# Side-chain changes in a minibinder for phosphopantetheine adenylyltransferase

The target was phosphopantetheine adenylyltransferase from *Hexamita inflata*.

Target sequence: MSFQTVIFGGTFDRIHDGHRLMFQKAVDLVQNNGTIIIGLTGQALLENKAHKDKILSYEQRLLNVTNELRQLTNKQFELTFDEINTKDGSATINEYENGALIVSEETLKGGEHINEVRTQKGLKTLFLAVVGLVKSPNGDKLSSTQIREKE

Starting minibinder sequence: MRTTVYTLPPDPDDPEARLLLLRHEPAADDADPDAGTWVLVRQRGDDVTRTEVTLAEARALLAAR

Folding the sequences together gives this model.
Amino acid sequence: MSFQTVIFGGTFDRIHDGHRLMFQKAVDLVQNNGTIIIGLTGQALLENKAHKDKILSYEQRLLNVTNELRQLTNKQFELTFDEINTKDGSATINEYENGALIVSEETLKGGEHINEVRTQKGLKTLFLAVVGLVKSPNGDKLSSTQIREKE
Amino acid sequence: MRTTVYTLPPDPDDPEARLLLLRHEPAADDADPDAGTWVLVRQRGDDVTRTEVTLAEARALLAAR
Repeated sequence: MSFQTVIFGGTFDRIHDGHRLMFQKAVDLVQNNGTIIIGLTGQALLENKAHKDKILSYEQRLLNVTNELRQLTNKQFELTFDEINTKDGSATINEYENGALIVSEETLKGGEHINEVRTQKGLKTLFLAVVGLVKSPNGDKLSSTQIREKE
Repeated sequence: MRTTVYTLPPDPDDPEARLLLLRHEPAADDADPDAGTWVLVRQRGDDVTRTEVTLAEARALLAAR
């Protein structure tokens, strides 16, 4: 199962094993010569965070994610970062003939909302790929070990 | 802002750079999809340097991969 376009988002200020499962899923799902699009949180959304002076710059976070993805695969793909400066993001704008959106169990409802908006706009829905839970094509649930963030 | 990133092989003339990449921000209203700003980024530890390059230089760097 592979996709022409794979989308996910986050801040990625401190990359941990949960993020790396997301990165591995993205490189596994993207077709050779496909595209990975990353919604990367802009500094404007981080202005009111505690310890904001310790948050890495947008460019450093971009470089760190790029390095992680480069280490996971020899697959060729386009890598694009969309800066996210509002809560709405941009995953409801473009048509994707064969697109996947990677979510966690905590963000699955957000992914479902994105697909509701896409349907209202007449766009094809994205395949929701949930990190840490594998669903069969017939809807049967495959339990996998929940990944705990290691501290 | 949208940024496309292309990783480059190590530069033999700068072996201390552990990450070398080409960053592209497309021009909004240009018919040429390669138009816009091209920046060569070098990372040495926590230090990052940025050099704007021409489209011709960017194409040469990508062709050498």

All structures and outcomes described here were computed predictions, and none was tested by experiment.

## Leu20Pro

The first step put proline in place of Leu20, a binder loop residue with no lasting contact with the target. Of the two designs, the variant was predicted to be by far the better binder, and it became the baseline for what followed.

Pro20 did not engage the target either, but three other binder residues gained contacts along a target helix. Thr7 formed a hydrogen bond to Arg70, Arg18 settled against Asn67, and Leu21 met Thr66. Proline restricts the backbone, so it may have held the loop in a shape that presented these side chains more effectively.

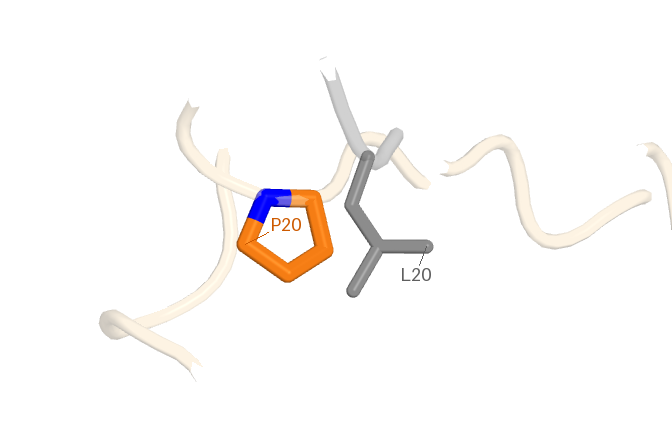
Leu20Pro, with the old side chain in gray and the new in orange; target residues, blue in the close-ups, are too distant to appear here. These views use one predicted model apiece and draw its polar contacts as dashes; the text goes by what most predictions agree on, which may be fewer bonds.

## Met1Glu

The binder's Met1, which lay against the target's Tyr58 and Glu83 and shared a backbone hydrogen bond with Glu83, was changed to glutamate. Adopting this change would have weakened predicted binding, so the baseline stayed.

Glu1 kept the backbone bond but lost the packing, and it brought a negative charge close to Glu83. Repulsion and the loss of nonpolar contact were both plausible costs.

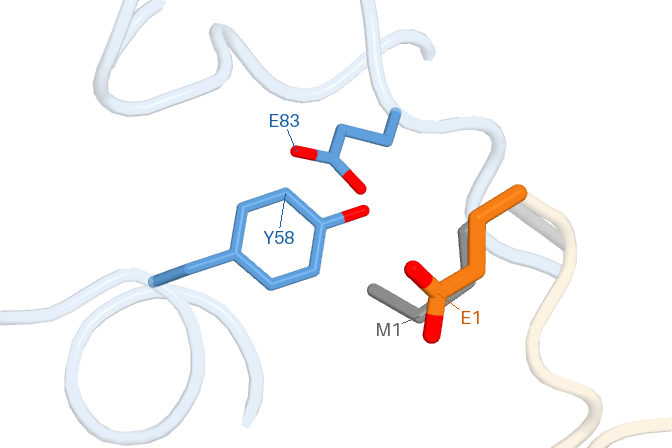
Met1Glu beside the target's Tyr58 and Glu83.

## Arg2Leu

Leucine replaced Arg2, a residue of the binder's first strand that rested on the target's Thr80 and formed a salt bridge with Asp82. The predicted effect on binding was a decrease, and the change was dropped.

Leu2 touched both Thr80 and Asp82, but a hydrocarbon side chain offers a carboxylate neither a countercharge nor a hydrogen bond. Covering this polar patch was apparently no substitute for the salt bridge.

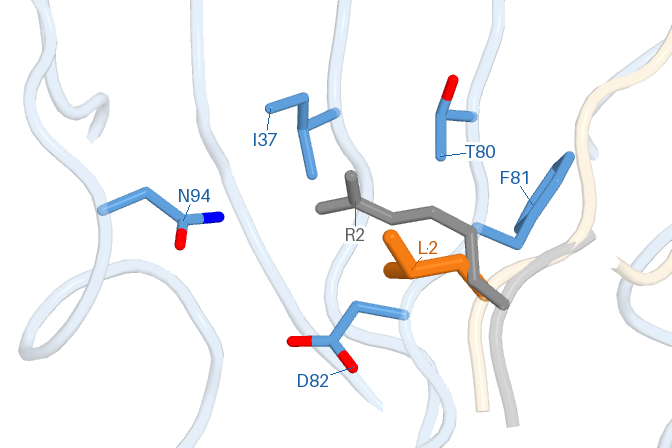
Arg2Leu with target residues including Thr80, Phe81 and Asp82.

## Arg2Ala

The same arginine, partner to the target's Thr80 and Asp82, was next shortened to alanine. The computed verdict was a loss against the baseline, and Arg2 remained.

Ala2 only grazed Thr80, Phe81 and Asp82, and the neighboring binder residue Met1 lost its contact with the target's Tyr58. Removing the salt bridge and most of the side chain probably loosened this end of the strand.

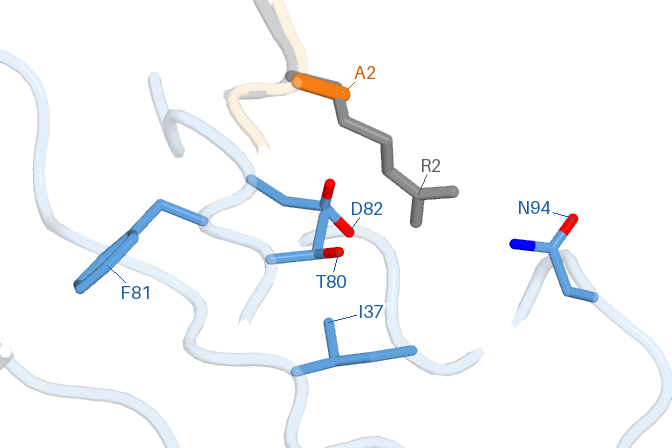
Arg2Ala opposite the target's Thr80, Phe81 and Asp82.

## Thr3Leu/Gln43Arg

This step changed two binder strands at once. Thr3, in the first, touched the target's Leu62 and made a backbone hydrogen bond with Phe81, while Gln43, in the third, was hydrogen-bonded to Asn67. Between baseline and variant, the prediction favored the baseline by a wide margin, and neither change was kept.

Leu3 preserved the backbone bond but, although more hydrophobic than threonine, no longer packed against Leu62. Arg43 lay on the target's Leu63 and made no bond to Asn67. Each position thus gave up an interaction, and the damage could not be assigned to either alone.

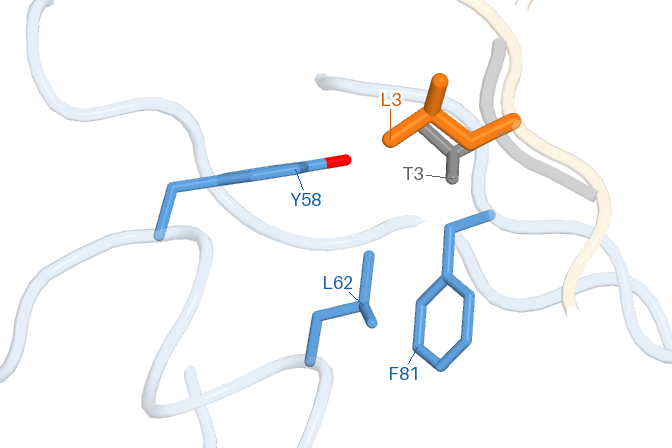
Thr3Leu among the target's Tyr58, Leu62 and Phe81.

## Leu21His

Histidine was tried in place of Leu21, which reached from the binder's second strand to the target's Thr66. Had this change gone ahead, predicted binding would have fallen far below that of the baseline, so the leucine stayed.

His21 made only glancing contact with the target's Leu63 and Arg70. Elsewhere in the binder, Arg18 came away from Asn67 and Val41 from Leu63, while Val5 gained contact with Leu79, and Leu19 with Asn67 and Arg70. The flat, polar ring seemed to fit the helix less well than leucine, shifting the surrounding contacts as a result.

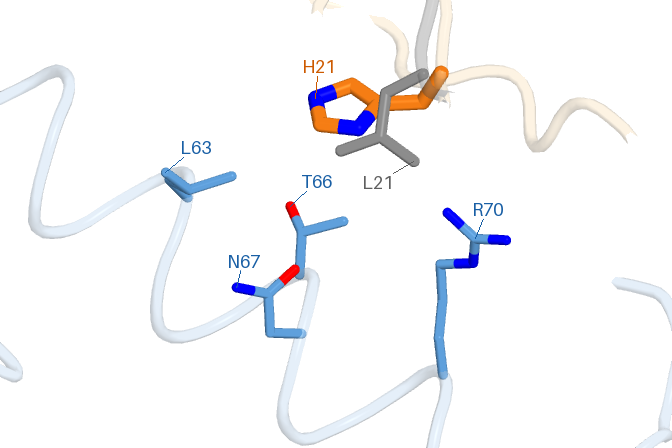
Leu21His facing the target's Leu63, Thr66, Asn67 and Arg70.

## Arg2Gln

The binder's Arg2, with its contact to Thr80 and salt bridge to Asp82 on the target, was changed to glutamine. Modelled binding decreased, and the baseline was retained.

Gln2 still rested on Thr80 and even formed a hydrogen bond to Asp82. Since a nonpolar, a small and a neutral polar replacement had all fallen short, the likeliest common explanation was the missing positive charge.

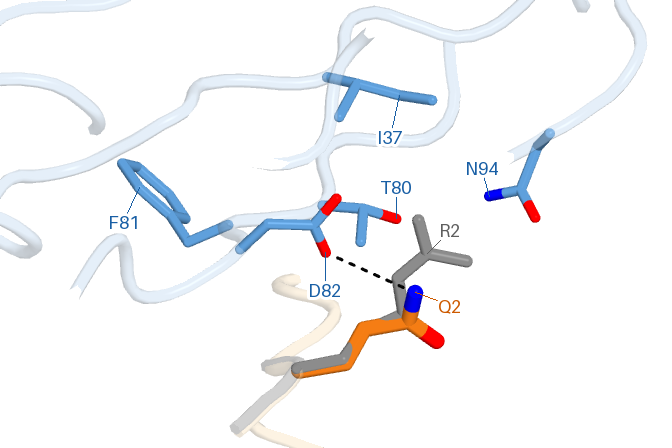
Arg2Gln near the target's Thr80, Asp82 and Asn94.

## Met1Val/Gln43Leu

Valine replaced the binder's Met1, which touched the target's Tyr58 and Glu83, and leucine replaced Gln43, the hydrogen-bond partner of the target's Asn67. The verdict was a large predicted loss, and the pair was discarded.

The variant could not be placed reliably on the target, so its contacts were unknown. Valine lacks the reach of methionine, and a leucine side chain cannot form hydrogen bonds, so either might have contributed. Both steps that altered Gln43 fared badly, but neither tested it alone.

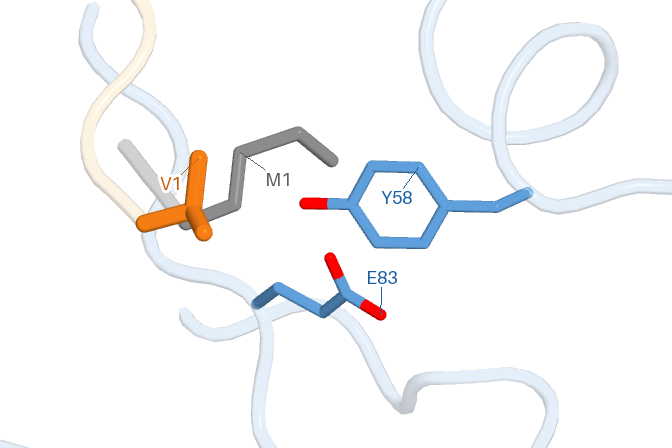
Met1Val with the target's Tyr58 and Glu83.

## Val48Ala

Val48, in the binder's fourth strand, sat against the target's Leu63 and was trimmed to alanine. Neither the baseline nor the variant emerged as the better predicted binder, and the valine was left in place.

Ala48 had no persistent contact with the target, and the hydrogen bond from the binder's Thr4 to the target's Thr80 also disappeared. Both interactions therefore appeared to contribute little.

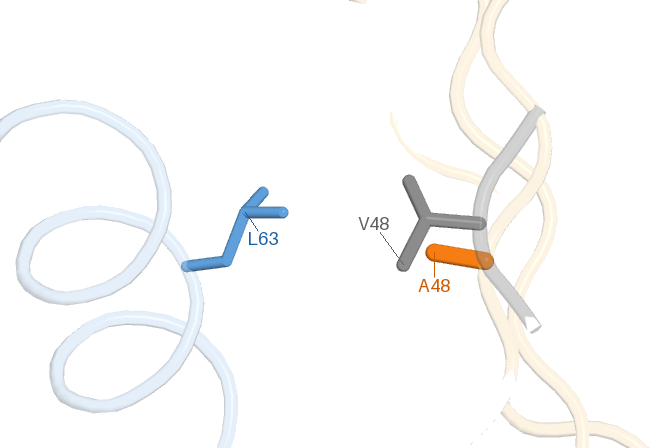
Val48Ala next to the target's Leu63.

## Val5Ile

Isoleucine replaced Val5, a residue of the binder's first strand that shared a backbone hydrogen bond with the target's Leu79 and touched Phe81. If adopted, the change would only have matched the baseline in predicted binding, and it was not carried forward.

Ile5 kept the backbone bond and contacted Leu62, Leu79 and Phe81. This hydrophobic patch between the target's helix and strand seemed to have room for one more carbon, although the extra contact brought no evident benefit.

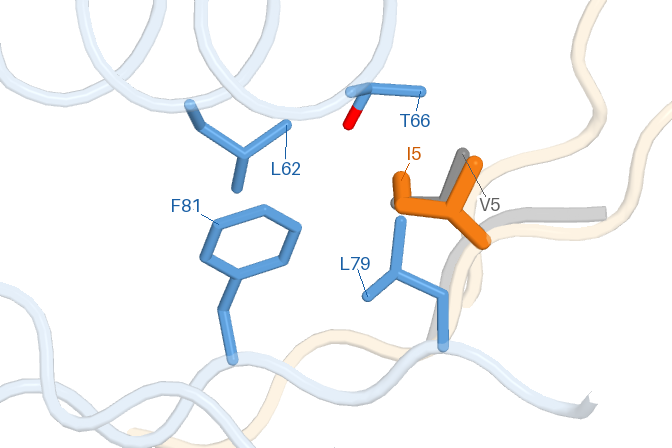
Val5Ile among the target's Leu62, Thr66, Leu79 and Phe81.

## Arg23Tyr

Arg23, in the binder's second strand, lay along the target's Glu59 and formed a salt bridge with it. When it was changed to tyrosine, predicted binding increased, and the variant became the baseline.

Tyr23 packed against the target's Leu62 instead. The binder's Val5 also gained packing with Leu79, and Gln43 came into contact with Leu63 as Val41 left it. Covering a nonpolar part of the helix with an aromatic ring was probably worth more than the ion pair. Salt bridges vary widely in value, and this one proved replaceable where the one at Arg2 had not.

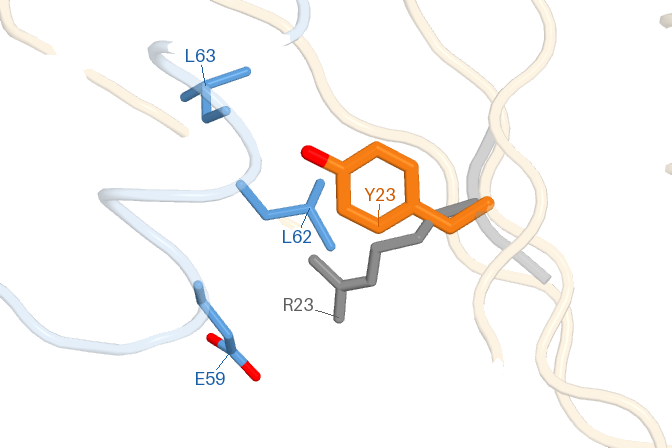
Arg23Tyr beside the target's Glu59, Leu62 and Leu63.

## Glu25Ile/Pro26Lys

Farther along the binder's second strand, Glu25 became isoleucine and Pro26 became lysine. Neither original residue had a stable contact with the target. The computed verdict was a gain, and both changes entered the baseline.

The new residues did not engage the target either, and the binder's Thr4 lost its hydrogen bond to the target's Thr80, so the contacts did not explain the result. Isoleucine favors strands and proline often disrupts them, so the pair may have steadied the fold, but their separate effects were not tested.

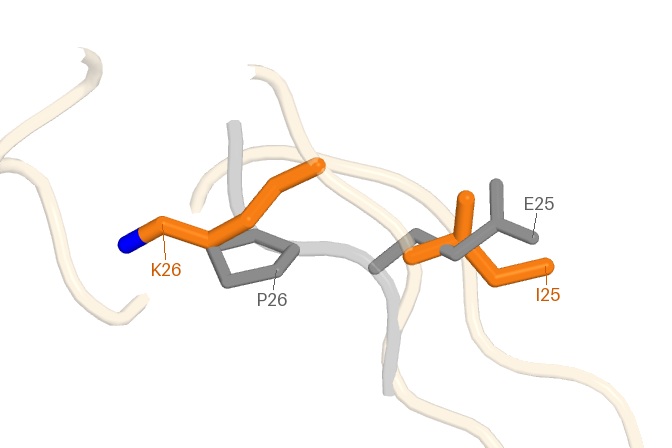
Glu25Ile/Pro26Lys, with no target residue near enough to be shown.

## Thr7Ile

The binder's Thr7, which both touched and hydrogen-bonded to the target's Arg70, was changed to isoleucine. Of the two designs, neither was predicted to bind better, so the baseline stood.

Ile7 kept the packing without the hydrogen bond. The binder's Leu19 gained a backbone hydrogen bond to Arg70, while its Arg18 came against that same residue, bringing two positive charges together. These gains and costs may have roughly cancelled.

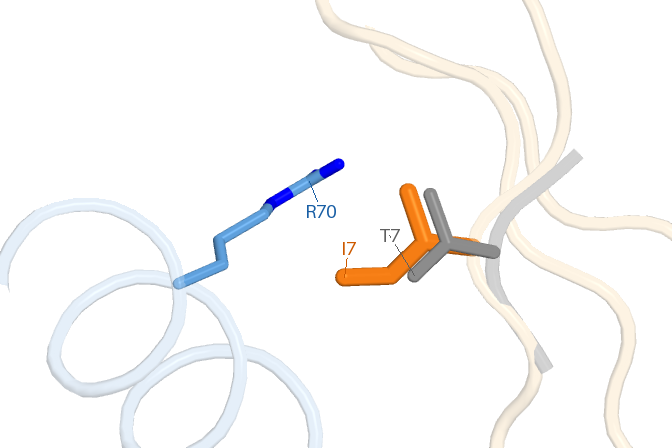
Thr7Ile alongside the target's Arg70.

## Arg18Glu

This step reversed the charge of Arg18, a binder loop residue resting on the target's Asn67. Going ahead with the glutamate would have left expected binding about level, and the arginine was kept.

Glu18 formed a salt bridge with the target's Arg70, which also gained a hydrogen bond to the backbone of the binder's Leu19 but lost the one to Thr7. Arg70 appeared to have exchanged partners for no net advantage.

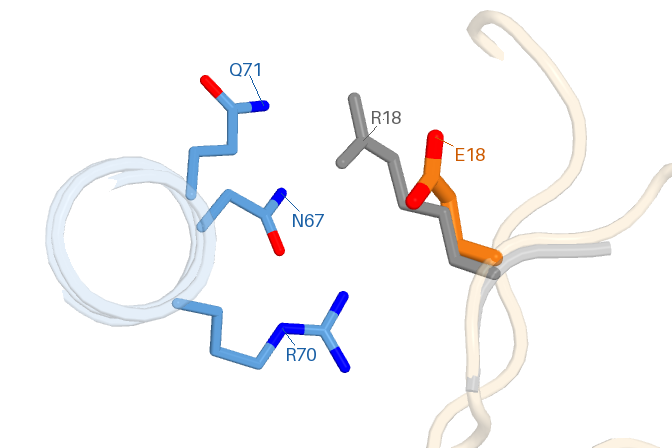
Arg18Glu near the target's Asn67, Arg70 and Gln71.

## Val5Trp

Tryptophan replaced the binder's Val5, which by now packed against both Leu79 and Phe81 of the target and retained its backbone bond to Leu79. Predicted binding decreased sharply, and the change was rejected.

No dependable arrangement of the complex emerged. Given that isoleucine had been tolerated, the likely problem was size: an indole ring may have been too bulky to fit while the binder and target strands stayed paired.

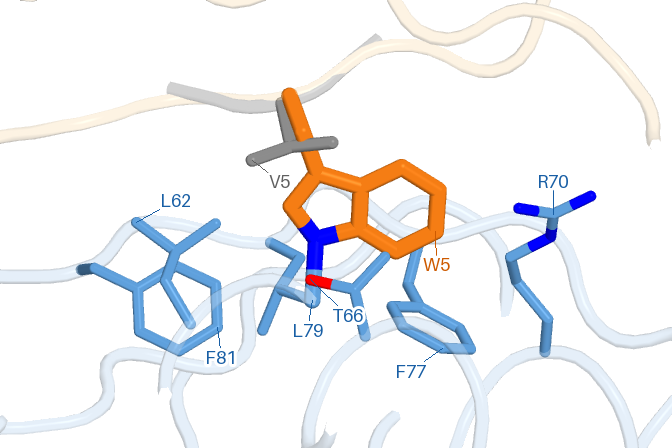
Val5Trp with target residues including Leu62, Thr66, Leu79 and Phe81.

## Thr7Tyr/Arg50Tyr

Tyrosines replaced the binder's Thr7, which was hydrogen-bonded to the target's Arg70, and Arg50, a fourth-strand residue that only brushed the target's Glu59, Gln60 and Leu63. The verdict on predicted binding was neutral, and the baseline was unchanged.

Tyr7 formed a hydrogen bond to the backbone of the target's Thr66 and lay against Thr66, Arg70, Phe77 and Leu79. Tyr50 touched Glu59 and hydrogen-bonded to it. The contacts did not explain why this broader interface brought no gain, and opposing effects of the two changes could not be excluded.

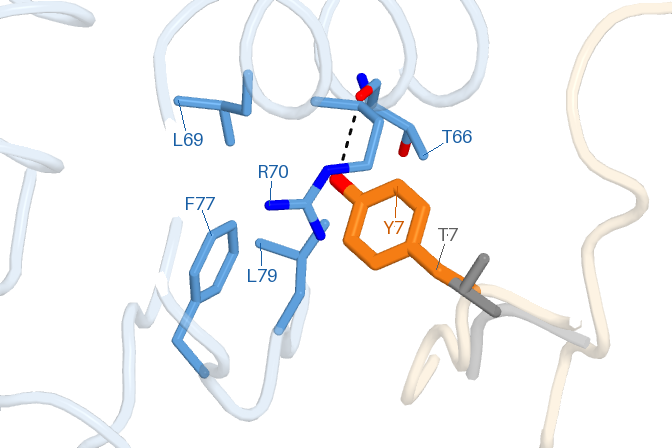
Thr7Tyr among the target's Thr66, Leu69, Arg70, Phe77 and Leu79.

## Tyr6Phe

Tyr6, in the binder's first strand but without a sustained target contact, was changed to phenylalanine. The prediction preferred neither design, and the tyrosine stayed.

Phe6 likewise remained out of the interface, suggesting that the hydroxyl group mattered little to recognition.

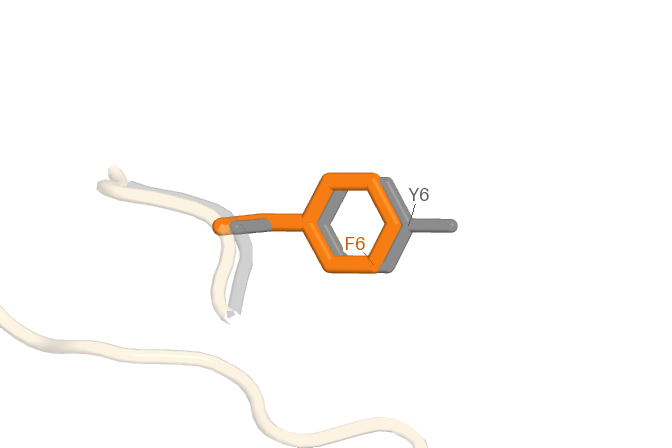
Tyr6Phe, with no target residue close enough to appear.

## The resulting design: Leu20Pro/Arg23Tyr/Glu25Ile/Pro26Lys

The best design overall carried these four changes. It was predicted to bind far better than the starting minibinder, and its interface was modelled with confidence.

Final sequence: MRTTVYTLPPDPDDPEARLPLLYHIKAADDADPDAGTWVLVRQRGDDVTRTEVTLAEARALLAAR

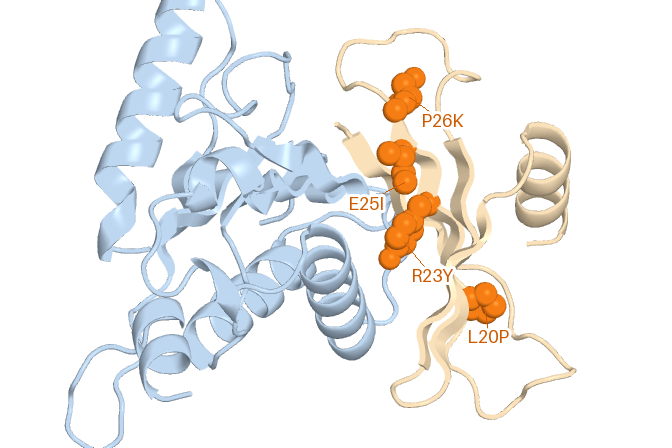
The whole final complex, with the target in pale blue, the binder in pale orange and the side chains that differ from the start as orange spheres.

## What the target wanted from a binder

The predictions favored a binder whose first strand paired with a target strand, through backbone hydrogen bonds from binder positions 1, 3 and 5 to Glu83, Phe81 and Leu79. Along that strand they preferred methionine at position 1 against the target's Tyr58, positively charged arginine at position 2 opposite Asp82, and a modest branched side chain, valine or isoleucine, at position 5.

Against the target helix, they favored leucine at binder position 21, by Thr66 and Arg70, and tyrosine at position 23, over Leu62. The binder's Thr3 and Gln43 seemed safest left alone, although the evidence came only from paired changes. Positions 6, 7, 18, 48 and 50 tolerated the replacements tried. Away from direct contact, Pro20 and the Ile25/Lys26 pair improved predicted binding, possibly by shaping the binder itself.

The predictions argued against an acidic residue beside the target's Glu83, an uncharged residue at binder position 2, tryptophan at position 5 and histidine at position 21. Additional contacts, even a new salt bridge, were not in themselves enough to improve predicted binding.